Q: The target is a bacterial PAS/PAC sensor protein: MMVNDQVMGSLIEQNPDAMIFADTDGKILVWNEAAQRVFGFTKDEAIGESLDIIIPEKLRGPHWRGYDEAIKNRGTKYLGKSMPTKAIHSEGSTIYVELGFSIVLDDKNEVMGVLSSARDITKRFKEERAKREKSK
The starting nanobody, numbered sequentially along its chain, is: DVQLVESGGGVVQPGGSLRLSCVASGYTFSNFRFGWYRQAPGKEREKVAHIFKGGLTTYADSAKGRFTISRDESKNTVYLQMNSLRPEDTAAYYCRAFDSYTGVEYWGQGTLVTVSS

A model of the two together, with the target as the first chain:
């Protein structure tokens, strides 16, 4: 079986989770179909923009510090882990996603950027919060 | 039925300014988010600016610092203020509306901007 660039592109585009690739400056270069479903921005709206468009303003500082540190170290302590994270939808509303990260290297071991995966957990997250508030 | 009508295009000298307007039909204006796109002869249509319902605005690198997108709910109108115009800004400018409930996008007919000495 031969895996070419078209197959690899389809694996990203058709991934059930949102797949976002950003360069070392945090500029969005890849935005798959699921990213549109989760975050609401279309490819035309997202490609070329900063990851800031999905990051709540209060979280941008910590995010960029972690982003820069991960690139510098060619890794993150969260490799292989997922974390509930607050994000901003294109409509301006707050959503909650479970994020995964990896640093993407070229064939010369230089950082190309950061691949993020996201799964929308907003409904589950809000239901769990509501249950905790009622049992207090 | 959604209709978008652009106006405000024209001929201007380099360094000049123009304000484009896009009047959207009807009572669905509040449901839309808007963008301005442009297409120069022989080139692909490209993003210039977007304005989202939550107040977020985004700009292509070529427009940052020179162009401002805004919206006026009372007039059902989206604006693109273009300052410090350059010959490379010469293009047909199109208004885009995106209905977040239906996922459908709409395009205006375009308004021509020519920047020449």
């Amino acid at each position: 079986m031969m895996v070419n660039d078209q197959v690899m592109g389809s694996l990203i585009e058709q991934n059930p989770d949102a797949m976002i690739f950003a360069d070392t400056d945090g500029k969005i270069l890849v935005w798959n179909e699921a990213a549109q479903r989760v975050f609401g921005f279309t490819k035309d709206e997202a490609i070329g923009e900063s990851l800031d468009i999905i990051i709540p303003e209060k979280l941008r500082g910590p995010h960029w510090r972690g982003y820069d540190e991960a690139i510098k170290n060619r890794g993150t302590k969260y490799l292989g882990k997922s974390m509930p994270t607050k994000a901003i939808h294109s409509e301006g509303s707050t959503i909650y996603v479970e994020l995964g990260f990896s640093i993407v290297l070229d064939d010369k071991n230089e950082v190309m950027g950061v691949l993020s995966s996201a799964r929308d957990i907003t409904k589950r997250f809000k239901e769990e919060r509501a249950k905790r508030e009622k049992s207090k | 039925d959604v209709q978008l009508v652009e106006s405000g295009g024209g001929v201007v000298q380099p360094g000049g300014s123009l304000r484009l307007s896009c009047v959207a039909s009807g009572y669905t204006f509040s449901n839309f988010r808007f963008g301005w796109y442009r297409q120069a002869p022989g080139k692909e249509r490209e993003k210039v600016a977007h304005i989202f319902k939550g107040g977020l605005t985004t700009y292509a690198d070529s427009a940052k610092g020179r162009f401002t997108i805004s919206r006026d709910e009372s007039k059902n109108t989206v604006y693109l203020q273009m300052n410090s115009l350059r010959p490379e800004d010469t293009a047909a400018y199109y208004c885009r509306a995106f209905d977040s409930y239906t996922g459908v996008e709409y395009w205006g007919q375009g308004t021509l901007v020519t920047v020449s000495s």

A: Every structure here, and every gain, loss or tie in binding, is a computed estimate rather than a measurement.

Q: The first candidate makes two swaps in the binder's CDR2, F52L and K53R. F52 packs against target F41 and E45, while K53 rests against target E91 and forms a salt bridge with it. What's the predicted verdict?

A: Unfavourable, with weaker binding, so the starting design remains the running best. No reliable pose emerges. Arginine keeps the positive charge, which makes the lost aromatic ring the likelier cause, though the pair doesn't separate them.

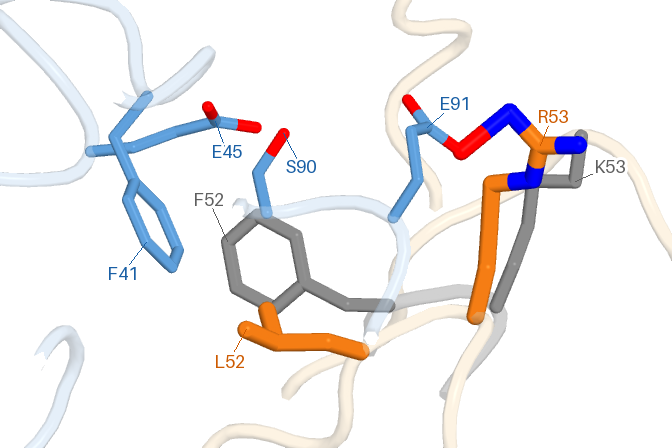
F52L and K53R near target F41, E45, S90 and E91, with old side chains gray, new ones orange and target residues blue. Each close-up shows one of several predicted models, with close polar atoms joined by dashes; the discussion ignores those that don't recur across predictions.

Q: Next come K53D and, in CDR3, S100G. Both old residues touch target E91, the lysine through a salt bridge and the serine through a hydrogen bond. Is this variant predicted to bind more strongly?

A: No, it appears to bind more weakly, and its placement is uncertain. Aspartate would put a negative charge beside a glutamate, and glycine has no hydroxyl to offer. Either could be responsible.

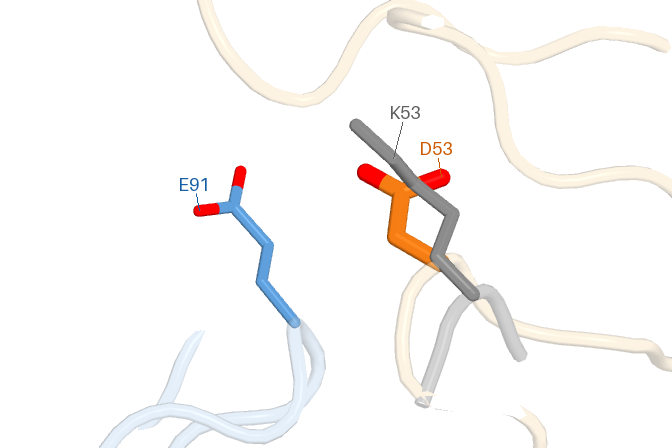
K53D beside target E91.

Q: Binder T57, in CDR2, has no consistent contact with the target. Comment on whether T57I favours or disfavours binding.

A: It favours binding in the prediction and becomes the running best. Isoleucine makes no consistent contact either, so the contacts don't explain the gain.

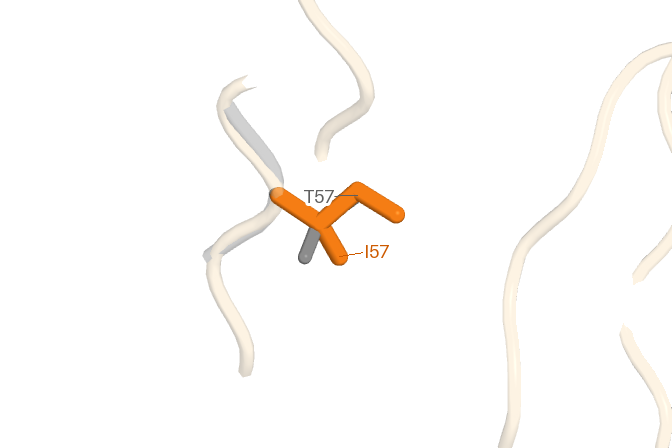
T57I, with no target residue close enough to draw.

Q: With T57I carried forward, F52S replaces the ring that lies against target F41 and E45. Pick the right word for its predicted binding: stronger or weaker?

A: Weaker, by a wide margin, and without a dependable pose. Serine is small and polar, so it probably leaves bare the surface that phenylalanine covers.

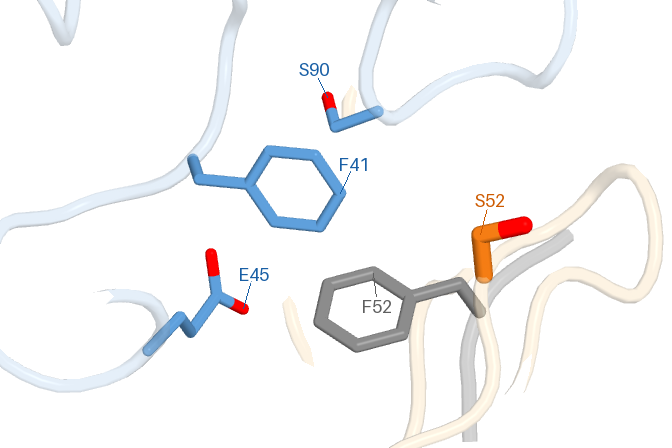
F52S near target F41, E45 and S90.

Q: F52L and K53R return, now alongside I57, again replacing the ring on target F41 and E45 and the lysine paired with target E91. Do they bring about stronger binding than that of the running best?

A: No, predicted binding weakens sharply, and the complex again can't be placed with confidence. I57 doesn't rescue the pair. Leucine is hydrophobic, but its branched shape may be a poor substitute for a flat ring.

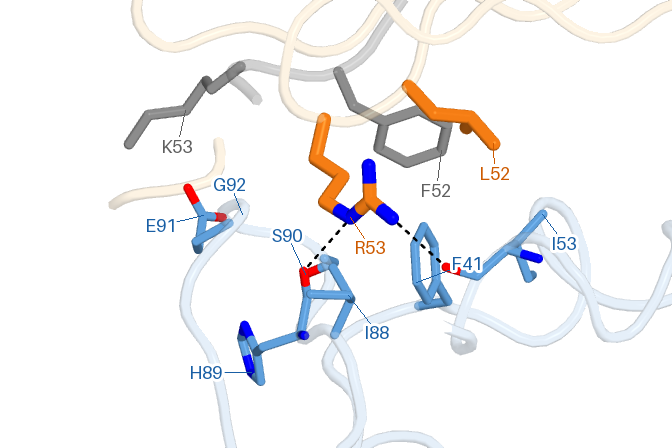
K53R and F52L among target residues including F41, I53, S90 and E91.

Q: Binder R33, in CDR1, forms salt bridges with target E45 and E91, packs against E45, and hydrogen-bonds to target S90 and the backbone of G40. What's the verdict on R33Y?

A: Very unfavourable, with much weaker predicted binding and no trustworthy pose. Tyrosine can hydrogen-bond, but it is neutral and presumably can't replace a charge that bridges the glutamates.

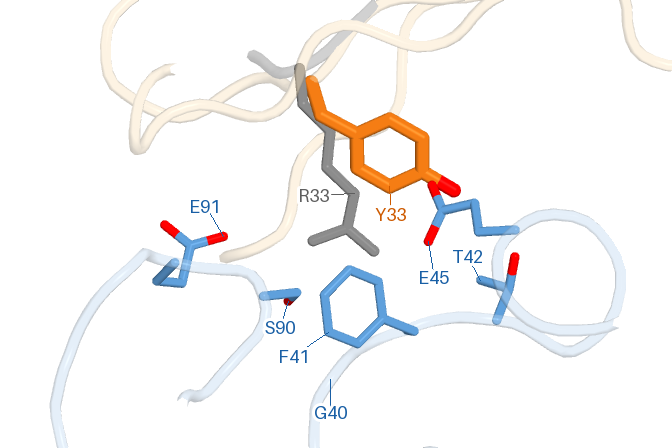
R33Y, laid onto the earlier design's pose, near target G40, E45, S90 and E91.

Q: R33S puts a small polar residue in place of that arginine between target E45 and E91. Is it predicted to bind more strongly?

A: No, it appears to bind far more weakly, and its position on the target is unresolved. With a small and a large neutral residue both faring badly, lost charge looks a better explanation than size.

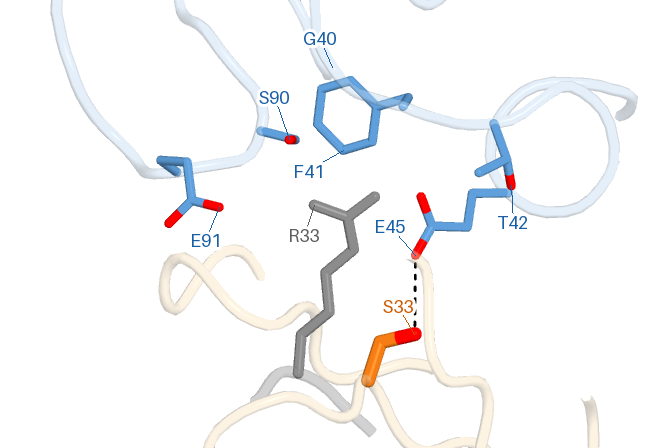
R33S near target G40, E45, S90 and E91.

Q: F52Y adds a hydroxyl to the binder ring that contacts target F41 and E45. Comment on whether it favours or disfavours binding.

A: It does neither in the prediction, so the running best keeps F52. Tyrosine packs against the same target residues. That suggests the ring is what matters, with the hydroxyl tolerated but adding little.

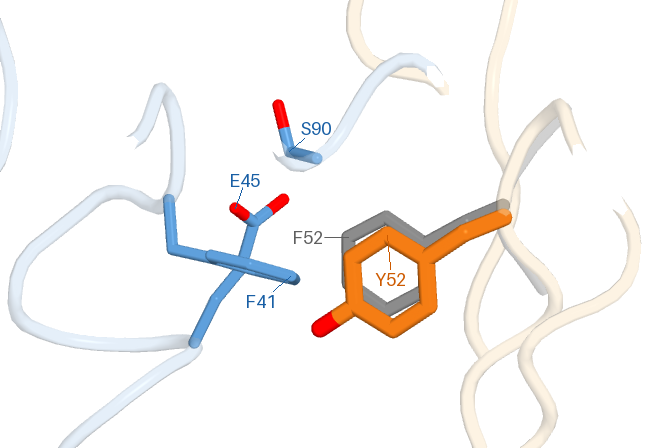
F52Y near target F41, E45 and S90.

Q: Another candidate combines F52L with T58N, also in CDR2. F52 lies against target F41 and E45, and T58 against target E49. Is predicted binding stronger or weaker?

A: Much weaker, with no convincing pose. Asparagine lacks threonine's methyl group and might pack less well, but the loss can't be assigned to either swap. F52L is the common thread with earlier losses.

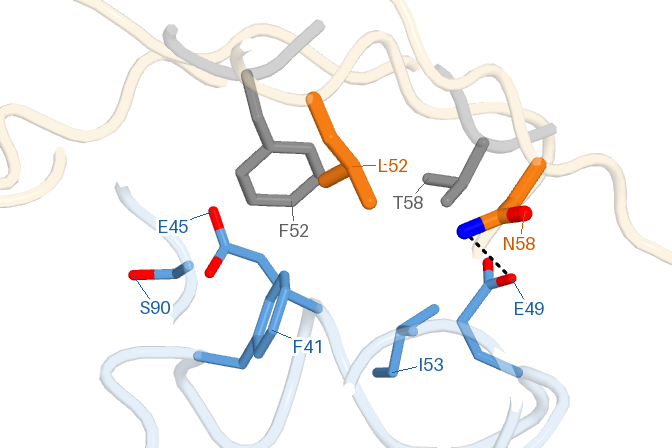
F52L and T58N near target F41, E45, E49 and I53.

Q: R33K keeps the positive charge where the binder's arginine links target G40, E45, S90 and E91. Does it bring about stronger binding than that of the running best?

A: No, computed binding weakens, though less severely than with tyrosine or serine. The pose is still uncertain. Charge seems to help, but lysine's single amino group probably can't reach as many partners as arginine's broad guanidinium group.

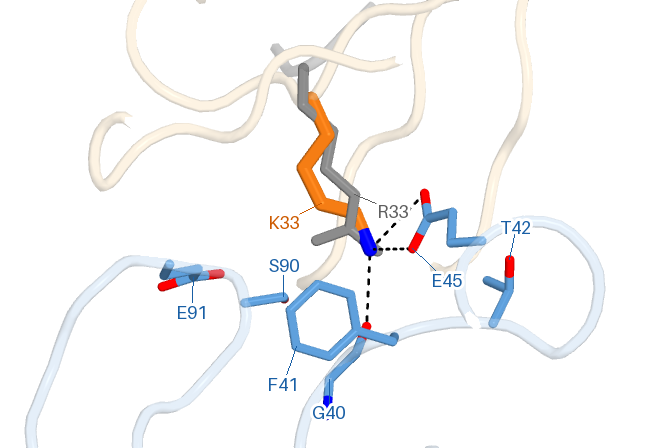
R33K near target G40, E45, S90 and E91.

Q: Binder R33 forms salt bridges with target E45 and E91, and binder K53 also pairs with E91. What's the verdict on R33A together with K53N?

A: Strongly unfavourable: predicted binding is far weaker, and no pose is well supported. Both swaps remove positive charge facing an acidic patch, a plausible cause, although their separate shares are unknown.

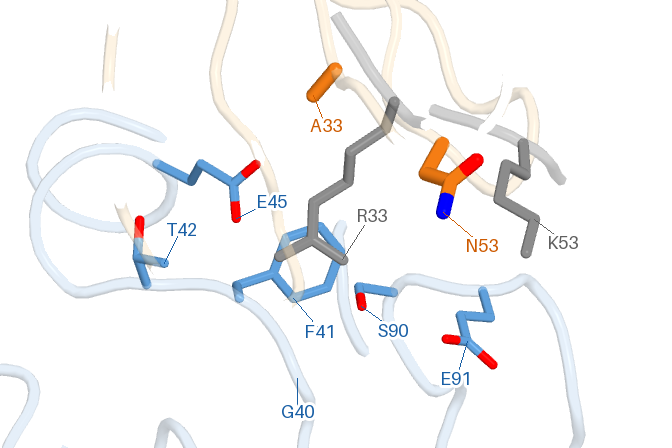
R33A and K53N near target G40, E45, S90 and E91.

Q: F52M exchanges the ring on target F41 and E45 for a flexible hydrophobic chain. Is this variant predicted to bind more strongly?

A: No, it appears to bind much more weakly, with no reliable placement. Hydrophobicity alone seems insufficient. A rigid aromatic face probably fits better against the target's phenylalanine and the aliphatic stem of its glutamate.

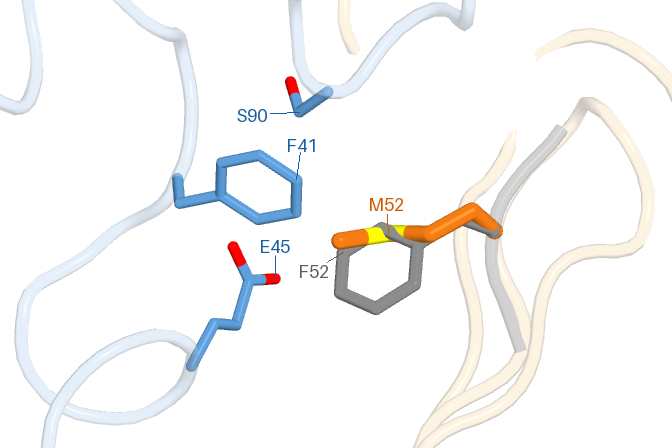
F52M, laid onto the earlier design's pose, near target F41, E45 and S90.

Q: R33A now comes with Y59H in CDR2. R33 ties together target G40, E45, S90 and E91, whereas Y59 only grazes target E49. Comment on whether the pair favours or disfavours binding.

A: It heavily disfavours predicted binding and leaves the pose in doubt. Given the single swaps at binder position 33, losing arginine could account for this, though Y59H may contribute.

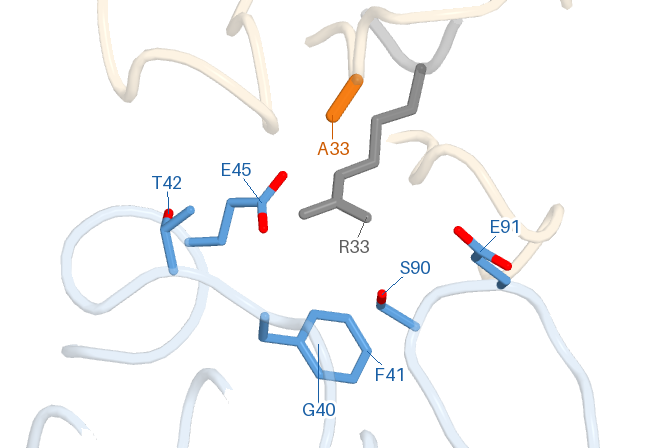
R33A near target G40, E45, S90 and E91.

Q: Binder G54, in CDR2, only brushes target E91 and G92. Pick the right word for G54T's predicted binding: stronger or weaker?

A: Stronger, by a large margin, and it joins T57I in the new running best. Threonine packs against target E91. Binder K53 stops packing there but keeps its salt bridge, and binder R96 gains packing against target E45. The added side chain probably fills space that glycine leaves open, and it may also stiffen the loop.

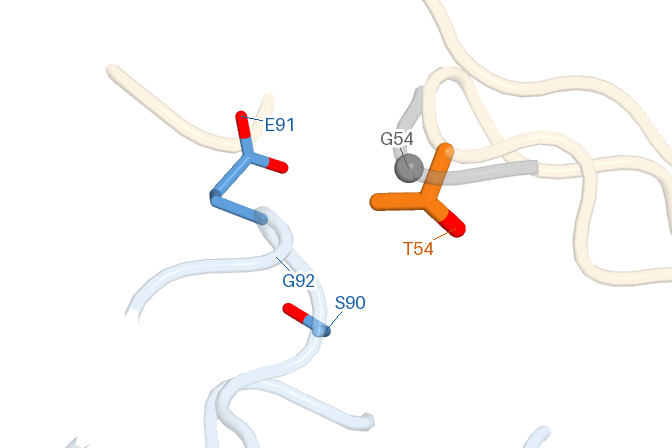
G54T near target S90, E91 and G92.

Q: On that background comes K53R with F98Y in CDR3. K53 forms a salt bridge with target E91, and F98 packs against target T42. Do they bring about stronger binding than that of the running best?

A: Yes, stronger binding is predicted, and both swaps are kept. R53 retains the salt bridge and also packs against E91, while Y98 still lies against T42. Arginine's broader tip may cover the glutamate better, but neither swap can take the credit alone. The result also fits the suspicion that F52L drives the losses seen earlier with K53R.

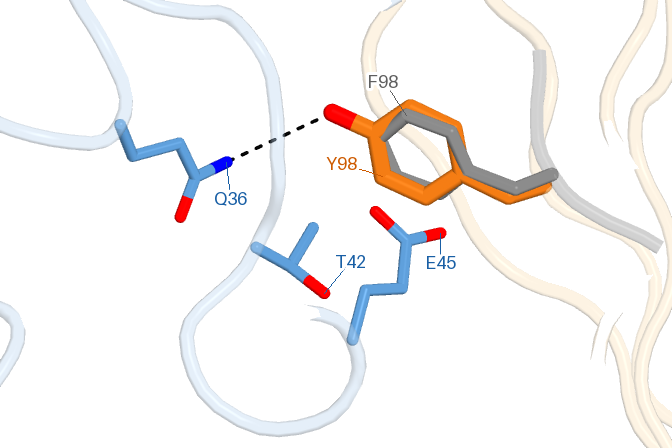
F98Y near target Q36, T42 and E45.

Q: Which design is best overall?

A: The one carrying K53R, G54T, T57I and F98Y. It is predicted to bind far more strongly than the starting design, with a confidently modelled interface.
Its sequence is: DVQLVESGGGVVQPGGSLRLSCVASGYTFSNFRFGWYRQAPGKEREKVAHIFRTGLITYADSAKGRFTISRDESKNTVYLQMNSLRPEDTAAYYCRAYDSYTGVEYWGQGTLVTVSS

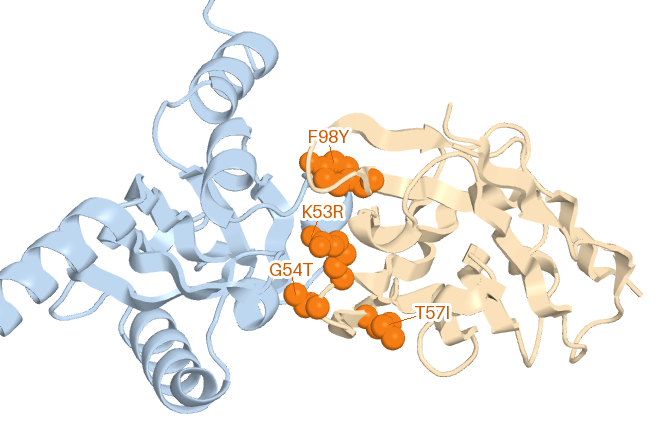
The final complex, with the target pale blue, the binder pale orange and side chains that differ from the start as orange spheres.

Q: What does this target want from a binder?

A: The predictions favour positive charge against its acidic surface, with aromatic packing alongside. Binder position 33 wants arginine to join target E45, E91, S90 and the G40 backbone. Position 52 wants phenylalanine or tyrosine against target F41 and E45. Around target E91, the favoured binder has a basic residue at 53, threonine at 54 and a hydrogen bond from S100. It also has a ring at 98 against target T42, and isoleucine at 57, whose benefit is unexplained.

Other modelled contacts come from binder residues that are never swapped: R96 pairs with target E45, K47 with target E49 and D61 with target K27, while H50 and L56 pack against target E45 and F41 respectively.

The predictions argue against replacing binder R33, even with lysine, and against non-aromatic residues at 52. Removing or reversing the charge at binder position 53 also looks risky, though that evidence comes only from paired swaps.